# Editing a minibinder against a TfoX N-terminal domain-containing protein

The target is a TfoX N-terminal domain-containing protein from Chloroflexota.

Target sequence: MVYDDEILIDDDMKAALDSHFLVIEGVTSGDQFGGVSYLLDGQPFAILMEGVVALRLAPEIMRQGLTLAGVSPFRPPSLDNPIRGWVQFVLLLPEDVPELEGWFRAAMDNVK

Starting binder sequence: PDLEGLSPEQRAIFYAAFEFLKAELKKPGRNLSKEEIRKAFDKWLRVVHWVLGVNINAIPEEELEEFFDELVEDVRS

Predicted structure:
Amino acid sequence: MVYDDEILIDDDMKAALDSHFLVIEGVTSGDQFGGVSYLLDGQPFAILMEGVVALRLAPEIMRQGLTLAGVSPFRPPSLDNPIRGWVQFVLLLPEDVPELEGWFRAAMDNVK
Amino acid sequence: PDLEGLSPEQRAIFYAAFEFLKAELKKPGRNLSKEEIRKAFDKWLRVVHWVLGVNINAIPEEELEEFFDELVEDVRS
């Protein structure tokens, strides 16, 4: 069953995000909700899922993001309701990672 | 493809999401291989299914492949 609750992480996308985040002092990776989490000094700020990256954002920044196409409340398939403080951005290609740099910085700033 | 397995509302959502996908893959400076387009299409299908609530399992695989072929032609034209 290709379209069930199972989350399949794209190796190419994980490699791109690892290259982008793990070079930053204090950033580590882990697992959360079946996806790859990224943490700054132990505080999760991003979660890679299949087709999206979820970001932990301050309320004003979340509101701005939610006006954009491809941004929605983050609800992992395992949960019935969105997780407070998180939104997800459609992310389909590794080369799109730089386009989200401002959002990534906002997420890291939010958990500092 | 006629998407007879989807409600009219789901068809509308699917077509709008497909236009979004085309726009994303056609951004200036991109030179995507067919393999890269396939990966994006497959990820996009999962987003459409579990984020937008369109039942992709109700679409015959043959129709999904017709959409993929259309996508490749559009993006690489």

All structures and binding effects described here are computed estimates that only experiments could confirm.

1. The edit K43→I, in the binder's second helix, is computed to be strongly favorable. The lysine forms a salt bridge with target D10, lies against G51 and L92, and hydrogen-bonds to the L92 backbone. Isoleucine gives up the polar links but stays against D10 and L92. Binder K39 takes over the pairing with D10 and binder W50 gains target I7 and M49, although binder L25 leaves target L93. A nonpolar side chain may fit better beside L92 when a neighbor can satisfy the nearby acid. This variant becomes the parent sequence.

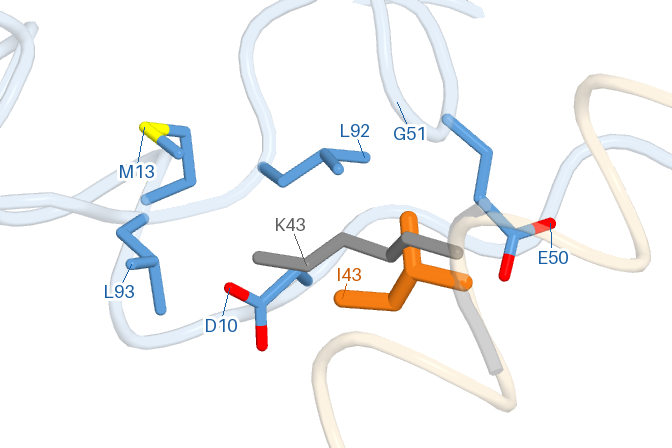
Binder K43→I near target D10, G51 and L92, with the old side chain in gray, the new one in orange and target residues in blue. Throughout, dashed lines are the polar contacts of just the one model drawn; the discussion ignores those that don't recur across predictions.

2. The loop edits R30→M and I56→V are combined with R46→L in helix 2, and predicted affinity falls sharply. In the parent sequence, R30 pairs with target E95 and D96, R46 pairs with target E50, and I56 rests on target Y3. The variant cannot be placed reliably on the target. Removing positive charges that face acidic patches is a plausible cause, but no single edit can be blamed.

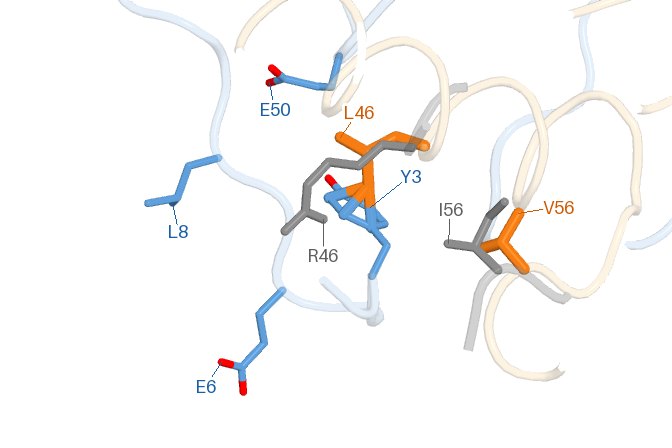
Binder R46→L and I56→V, with target Y3, E6, L8 and E50.

3. With D42→H in helix 2, predicted binding is improved. The aspartate has no lasting partner, whereas histidine hydrogen-bonds to target Y3, and binder R30 also settles against target L93. The gain may come from reaching the target's N-terminal segment, from shedding a negative charge near an acidic surface, or both. H42 joins I43 in the parent sequence.

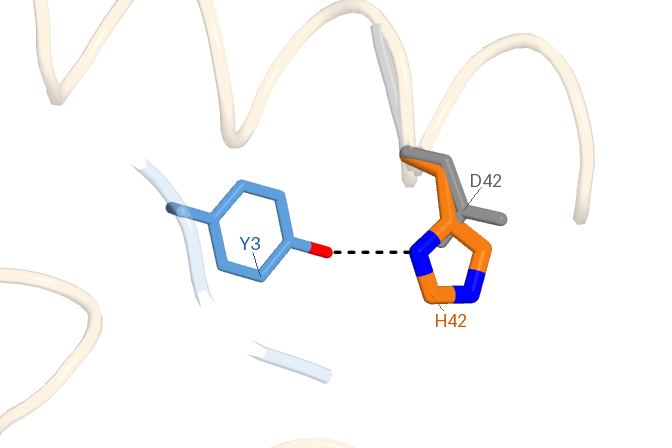
Binder D42→H beside target Y3.

4. Together, F20→T in helix 1, K27→R in the following loop and K39→E in helix 2 are expected to reduce affinity greatly. Before the edits, binder F20 covers target A69, G70 and V90, K27 pairs with target E99, and K39 with target D10 and D12. No dependable bound arrangement emerges afterward. Losing the ring and turning an acid toward aspartates both look costly, though their effects are not separated here.

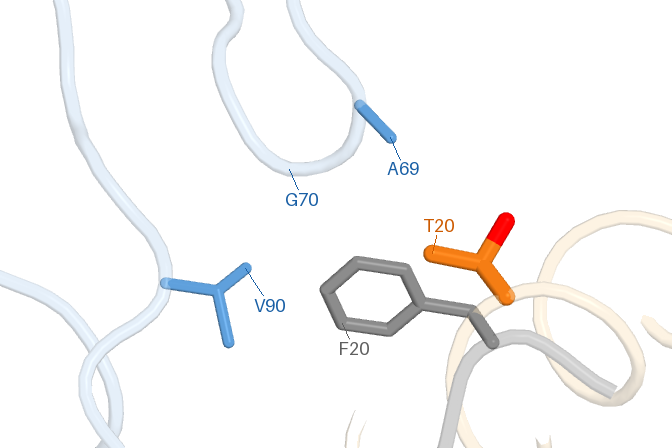
Binder F20→T, with target A69, G70 and V90.

5. Predicted affinity falls steeply with I43→A in helix 2. Isoleucine fits against target D10 and L92, while alanine only grazes E50, G51 and L92. Binder H42 and L45 also lose target Y3, and binder W50 loses target M49. With these neighbors, the bulk of isoleucine appears to help seat the whole helix.

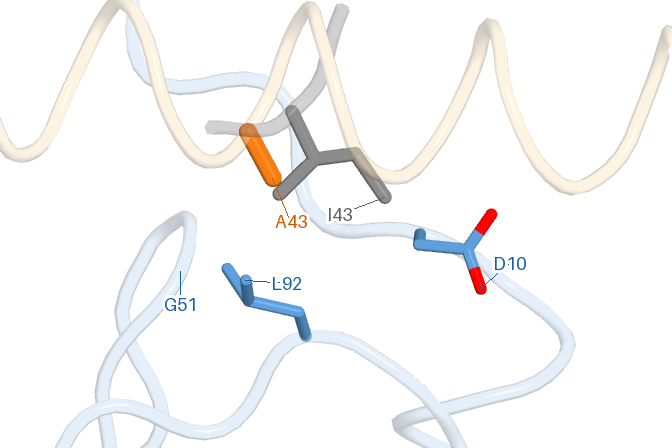
Binder I43→A among target D10, G51 and L92.

6. A variant carrying I43→K, R46→H and V51→I, all in helix 2, leaves predicted binding essentially unchanged. Lysine recovers its bonds to target D10 and the L92 backbone, while binder K39 lets go of D10. Histidine touches only target E50, whereas arginine forms salt bridges with D4 and E50 and also reaches Y3, E6 and L8. Binder I51 sits more firmly on target Q88 than valine does. Since lysine alone is much less favorable than isoleucine in variant 1, the other changes probably compensate. The parent sequence is retained.

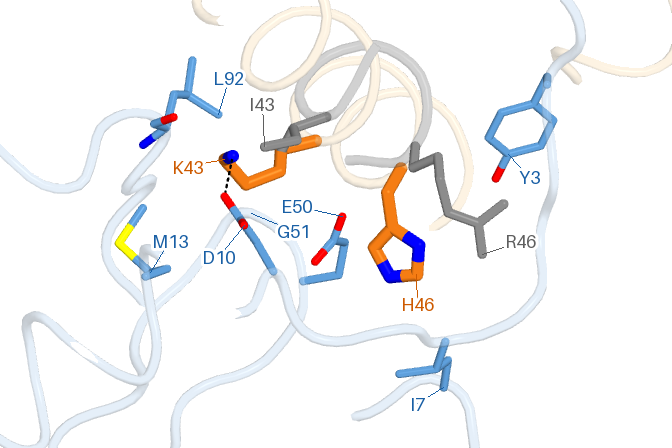
Binder I43→K and R46→H, with target Y3, D10, E50 and L92.

7. Combining K39→H and R46→H in helix 2 with the loop edit N57→V is computed to be highly unfavorable. Binder H39 hydrogen-bonds to target D10 in place of the salt bridges to D10 and D12. Binder H46 meets target I7 and E50 but lacks arginine's charge pairing. Valine loses the asparagine's hold on target V2 and Y3, including a backbone hydrogen bond. A looser grip on the target's N-terminal segment may contribute to the combined loss.

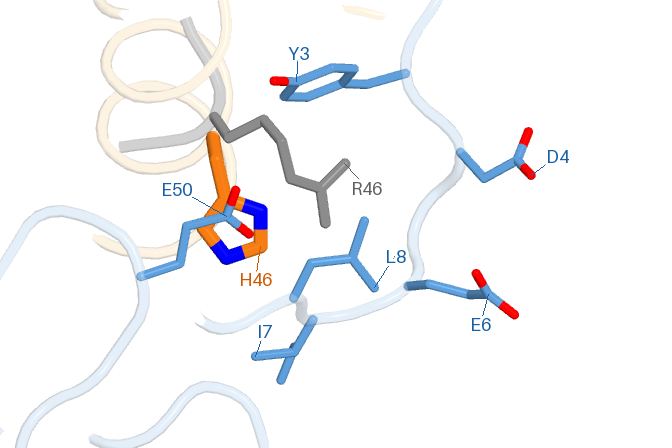
Binder R46→H near target Y3, D4, I7 and E50.

8. W50→V, in helix 2, reduces predicted binding. Tryptophan spreads across target I7, M49, V52 and P77 and donates a hydrogen bond to the E50 backbone. Valine reaches only P77. Nonpolar character alone seems insufficient on a patch this broad.

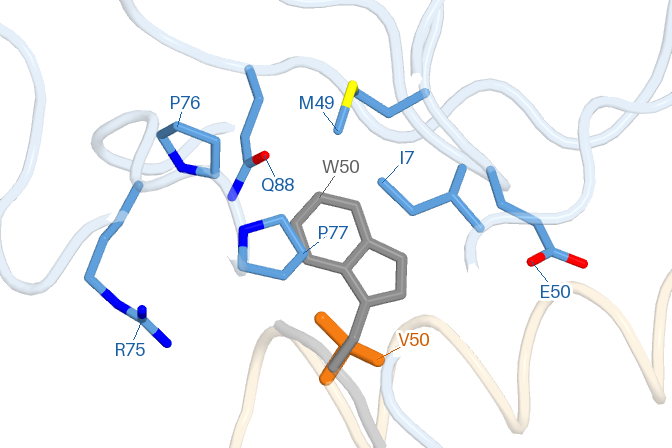
Binder W50→V, with target I7, M49, E50 and P77.

9. On its own, K39→H in helix 2 is computed to be about neutral. A hydrogen bond to target D10 replaces the salt bridges to D10 and D12, which suggests that a polar partner for D10 is enough. It also points to the other edits, or the combination, as the source of the loss in variant 7. The parent sequence keeps K39.

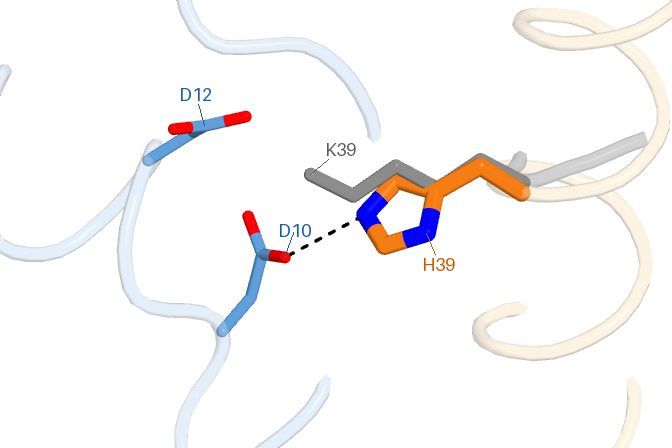
Binder K39→H beside target D10 and D12.

10. When the loop edits K27→E and L32→Y accompany W50→V in helix 2, predicted binding is greatly reduced. In the parent sequence, K27 pairs with target E99 and L32 leans on target L93. The variant's position on the target is too uncertain for new contacts to be read. W50→V is already unfavorable alone, and charge repulsion near E99 or crowding at L93 could add to its cost.

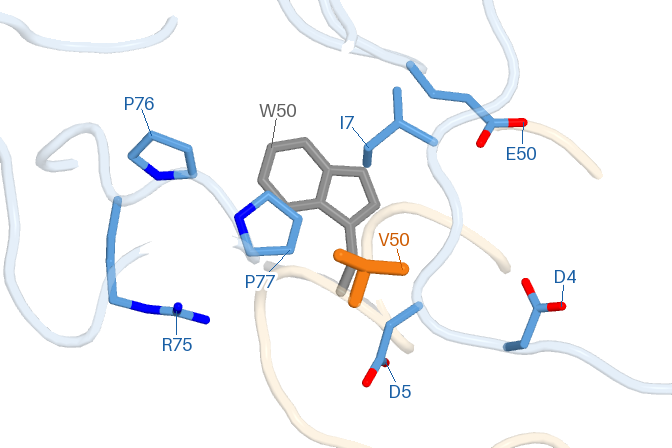
Binder W50→V, with the variant overlaid on the pose of the parent sequence, near target I7, E50 and P77.

11. Predicted affinity holds roughly steady with the loop edit K27→H. The salt bridge to target E99 disappears, and histidine only brushes that residue. This charge pair apparently adds little, as is common when water competes for both partners. The edit is not carried forward.

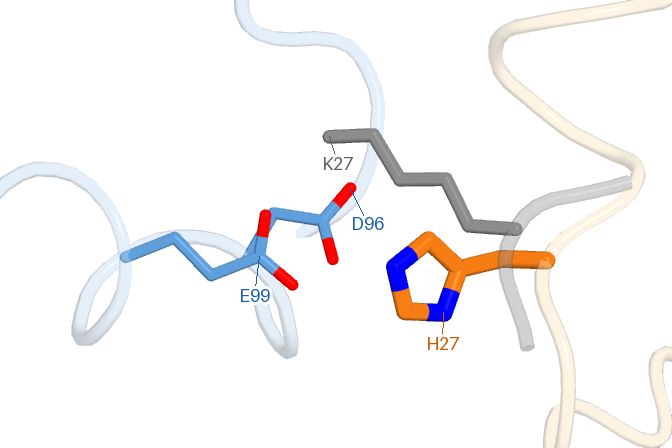
Binder K27→H, with target D96 and E99.

12. H49→R in helix 2 makes no clear difference to predicted binding. Histidine simply rests on target Y3. Arginine lies along Y3 and D4, hydrogen-bonds to their backbones and forms a salt bridge with target D5. The richer contacts do not explain the flat result, and H49 stays.

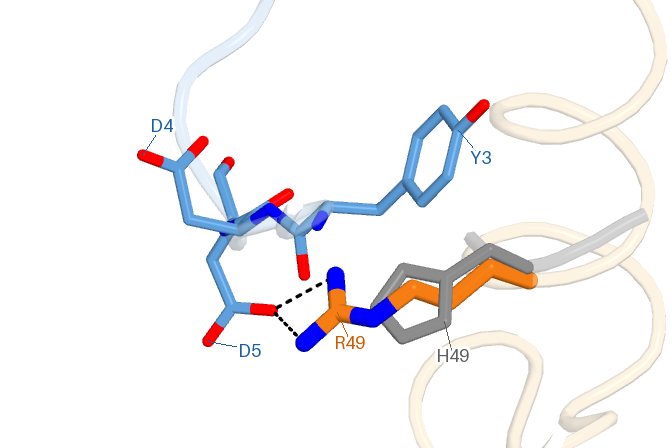
Binder H49→R alongside target Y3, D4 and D5.

13. The loop edit R30→K, joined by I43→K and H49→R in helix 2, is expected to reduce affinity substantially. Binder K30 keeps target L93 and D96 but loses E95. Binder K43 again bonds to target D10 and the L92 backbone, R49 repeats its contacts from variant 12, and W50 loses its hydrogen bond to target E50. Variant 1 makes K43 a reasonable suspect, although variant 6 shows that its cost depends on the accompanying edits.

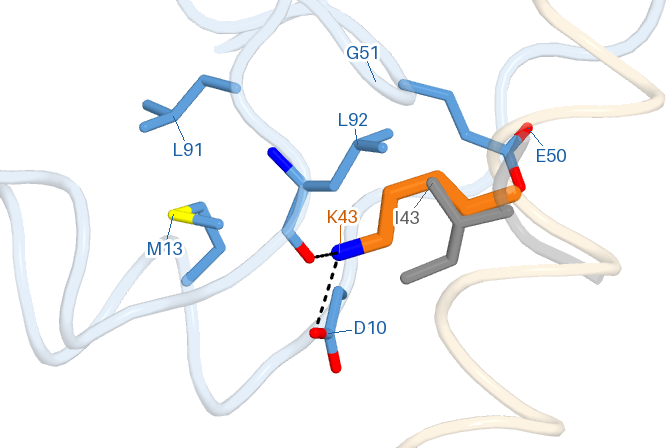
Binder I43→K among target D10, M13, G51 and L92.

14. Predicted affinity falls with W50→S in helix 2. Serine makes no persistent contact, giving up the ring's coverage of target I7, M49, V52 and P77 and its bond to the E50 backbone. Its hydroxyl can donate a hydrogen bond but presumably lacks the reach. As with valine, a small side chain seems unable to span this surface.

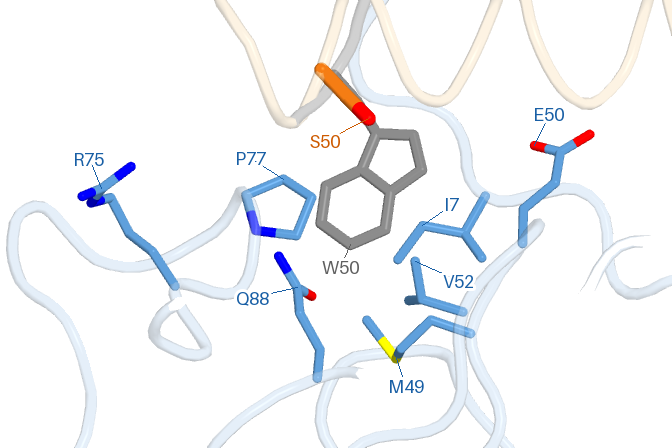
Binder W50→S, with target I7, M49, V52 and P77.

15. In helix 1, F20→L is computed to be strongly unfavorable. Phenylalanine lies over target A69, G70 and V90, while leucine finds no stable partner. Binder R30 also slips off target L93, and binder E24 comes close to the similarly charged target E99. Both side chains are hydrophobic, so the reach and flat face of an aromatic ring are probably what matter.

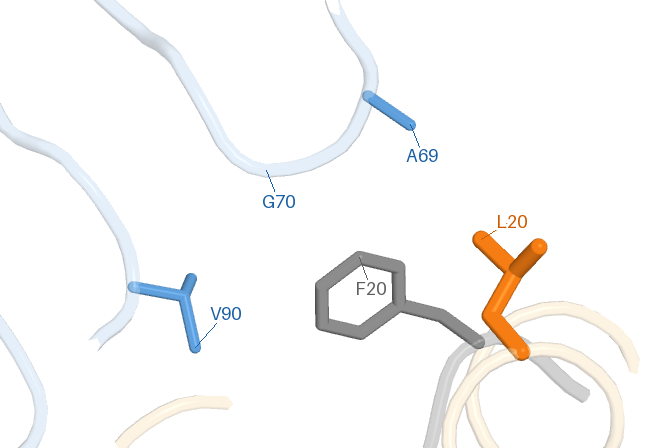
Binder F20→L near target A69, G70 and V90.

16. With F20→W in helix 1 and I43→A and R46→N in helix 2, predicted affinity rises. Tryptophan keeps target V90 and trades A69 and G70 for L92, which binder A43 only skims. Asparagine gives up arginine's salt bridges but sits against target E50 and hydrogen-bonds to its backbone. Binder H42 moves its hydrogen bond from target Y3 to E50 and gains L8, while binder F41 meets target M1. Binder K27 and W50 lose target E99 and M49, respectively. Because I43→A alone is very unfavorable, the other edits appear to compensate, perhaps with W20 covering L92 in place of isoleucine, but neither is tested alone. All three enter the parent sequence.

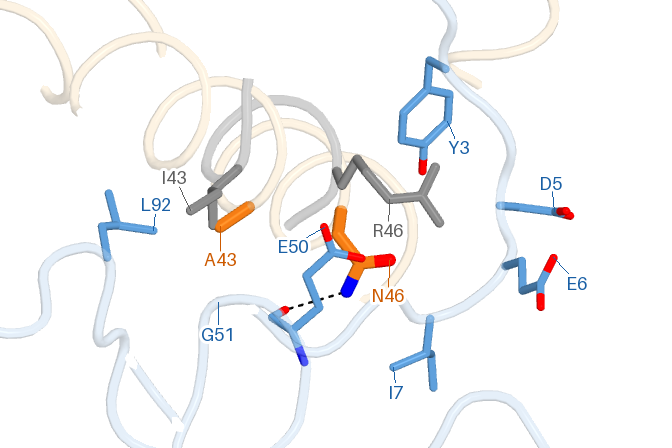
Binder R46→N and I43→A, with target Y3, E50, G51 and L92.

17. H42→D in helix 2 is expected to reduce affinity. Histidine now nestles among target M1, Y3 and L8 and hydrogen-bonds to E50. Aspartate keeps M1 and makes a backbone hydrogen bond with Y3, but loses L8 and E50, and binder F41 parts from M1. This agrees with variant 3 and suggests that a polar ring suits this acidic neighborhood better than a carboxylate.

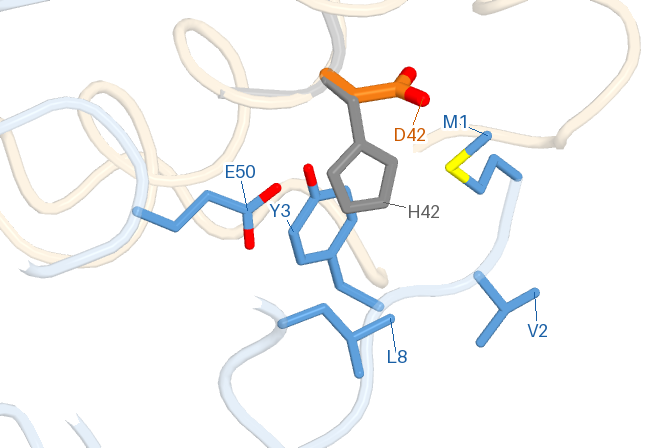
Binder H42→D among target M1, Y3, L8 and E50.

18. Predicted binding is practically unchanged by E61→D in helix 3. The shorter acid still touches target V2 but no longer hydrogen-bonds to the Y3 backbone, so that bond seems dispensable. The parent sequence keeps E61.

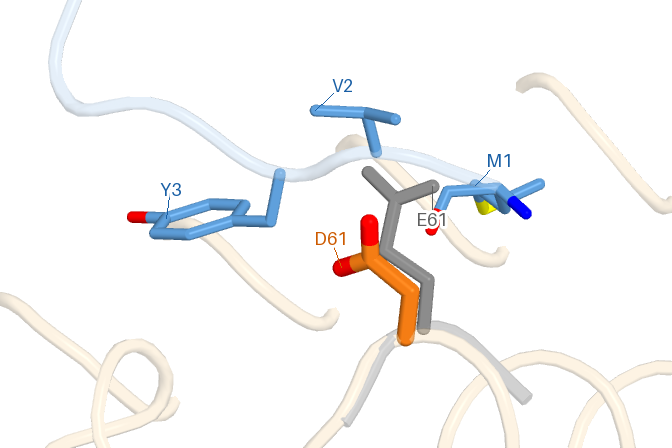
Binder E61→D beside target M1, V2 and Y3.

19. With A43→H in helix 2, predicted affinity falls sharply. Where alanine makes only glancing contact, histidine presses on target D10, G51 and L92 and hydrogen-bonds to the L92 backbone. Binder A40 and V47 gain target L93 and V90, respectively, but binder L25 and R30 lose L93. Binder E36 approaches the like-charged target E95 as binder E24 leaves target D96. The ring may shift the binder at a cost that outweighs its own contacts, and the edit is dropped.

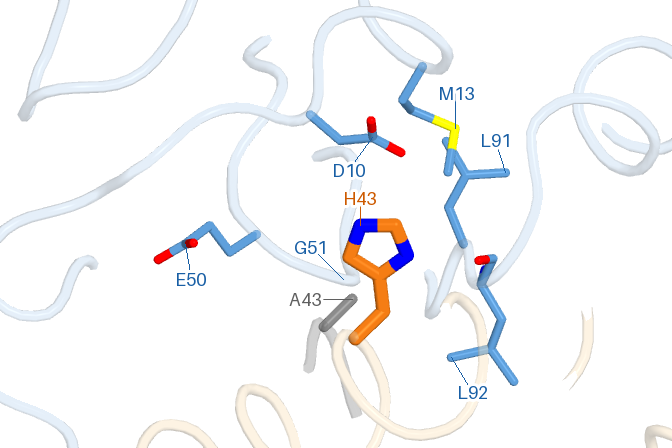
Binder A43→H, with target D10, G51 and L92.

The best design is variant 16, which differs from the start by F20→W, D42→H, K43→A and R46→N. Its predicted binding is greatly improved over the starting sequence, and its interface is modelled with confidence.

Final binder sequence: PDLEGLSPEQRAIFYAAFEWLKAELKKPGRNLSKEEIRKAFHAWLNVVHWVLGVNINAIPEEELEEFFDELVEDVRS

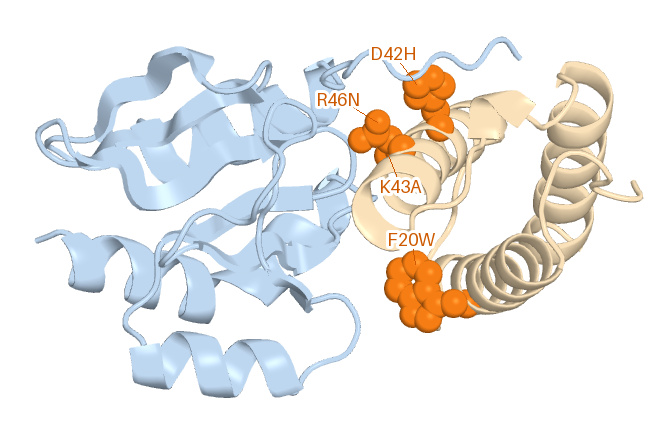
The whole final complex, with the target in pale blue, the binder in pale orange and the side chains that differ from the start as orange spheres.

Against this target, the predictions favor large aromatic side chains at binder positions 20 and 50: phenylalanine or tryptophan against target V90, and tryptophan over target P77. They favor histidine over aspartate at position 42, near the target's N-terminal segment and E50. Position 43 does best with a nonpolar residue matched to its neighbors, isoleucine alongside F20 and R46, or alanine alongside W20 and N46. In the final model, binder L25, L32 and W44 add nonpolar contact with target L92 and L93, though none is tested alone.

Around these positions, the modelled interface sets basic or polar residues against the target's acids, with binder R30 facing E95 and D96, and binder K39 facing D10 and D12. Individual polar links at positions 27, 39, 49 and 61 can come or go with little predicted effect. The predictions argue against smaller side chains at 20 or 50, histidine or, in most settings, lysine at 43, and new acids facing the target's acidic patches, although the evidence on acids at 27 and 39 comes only from combined edits.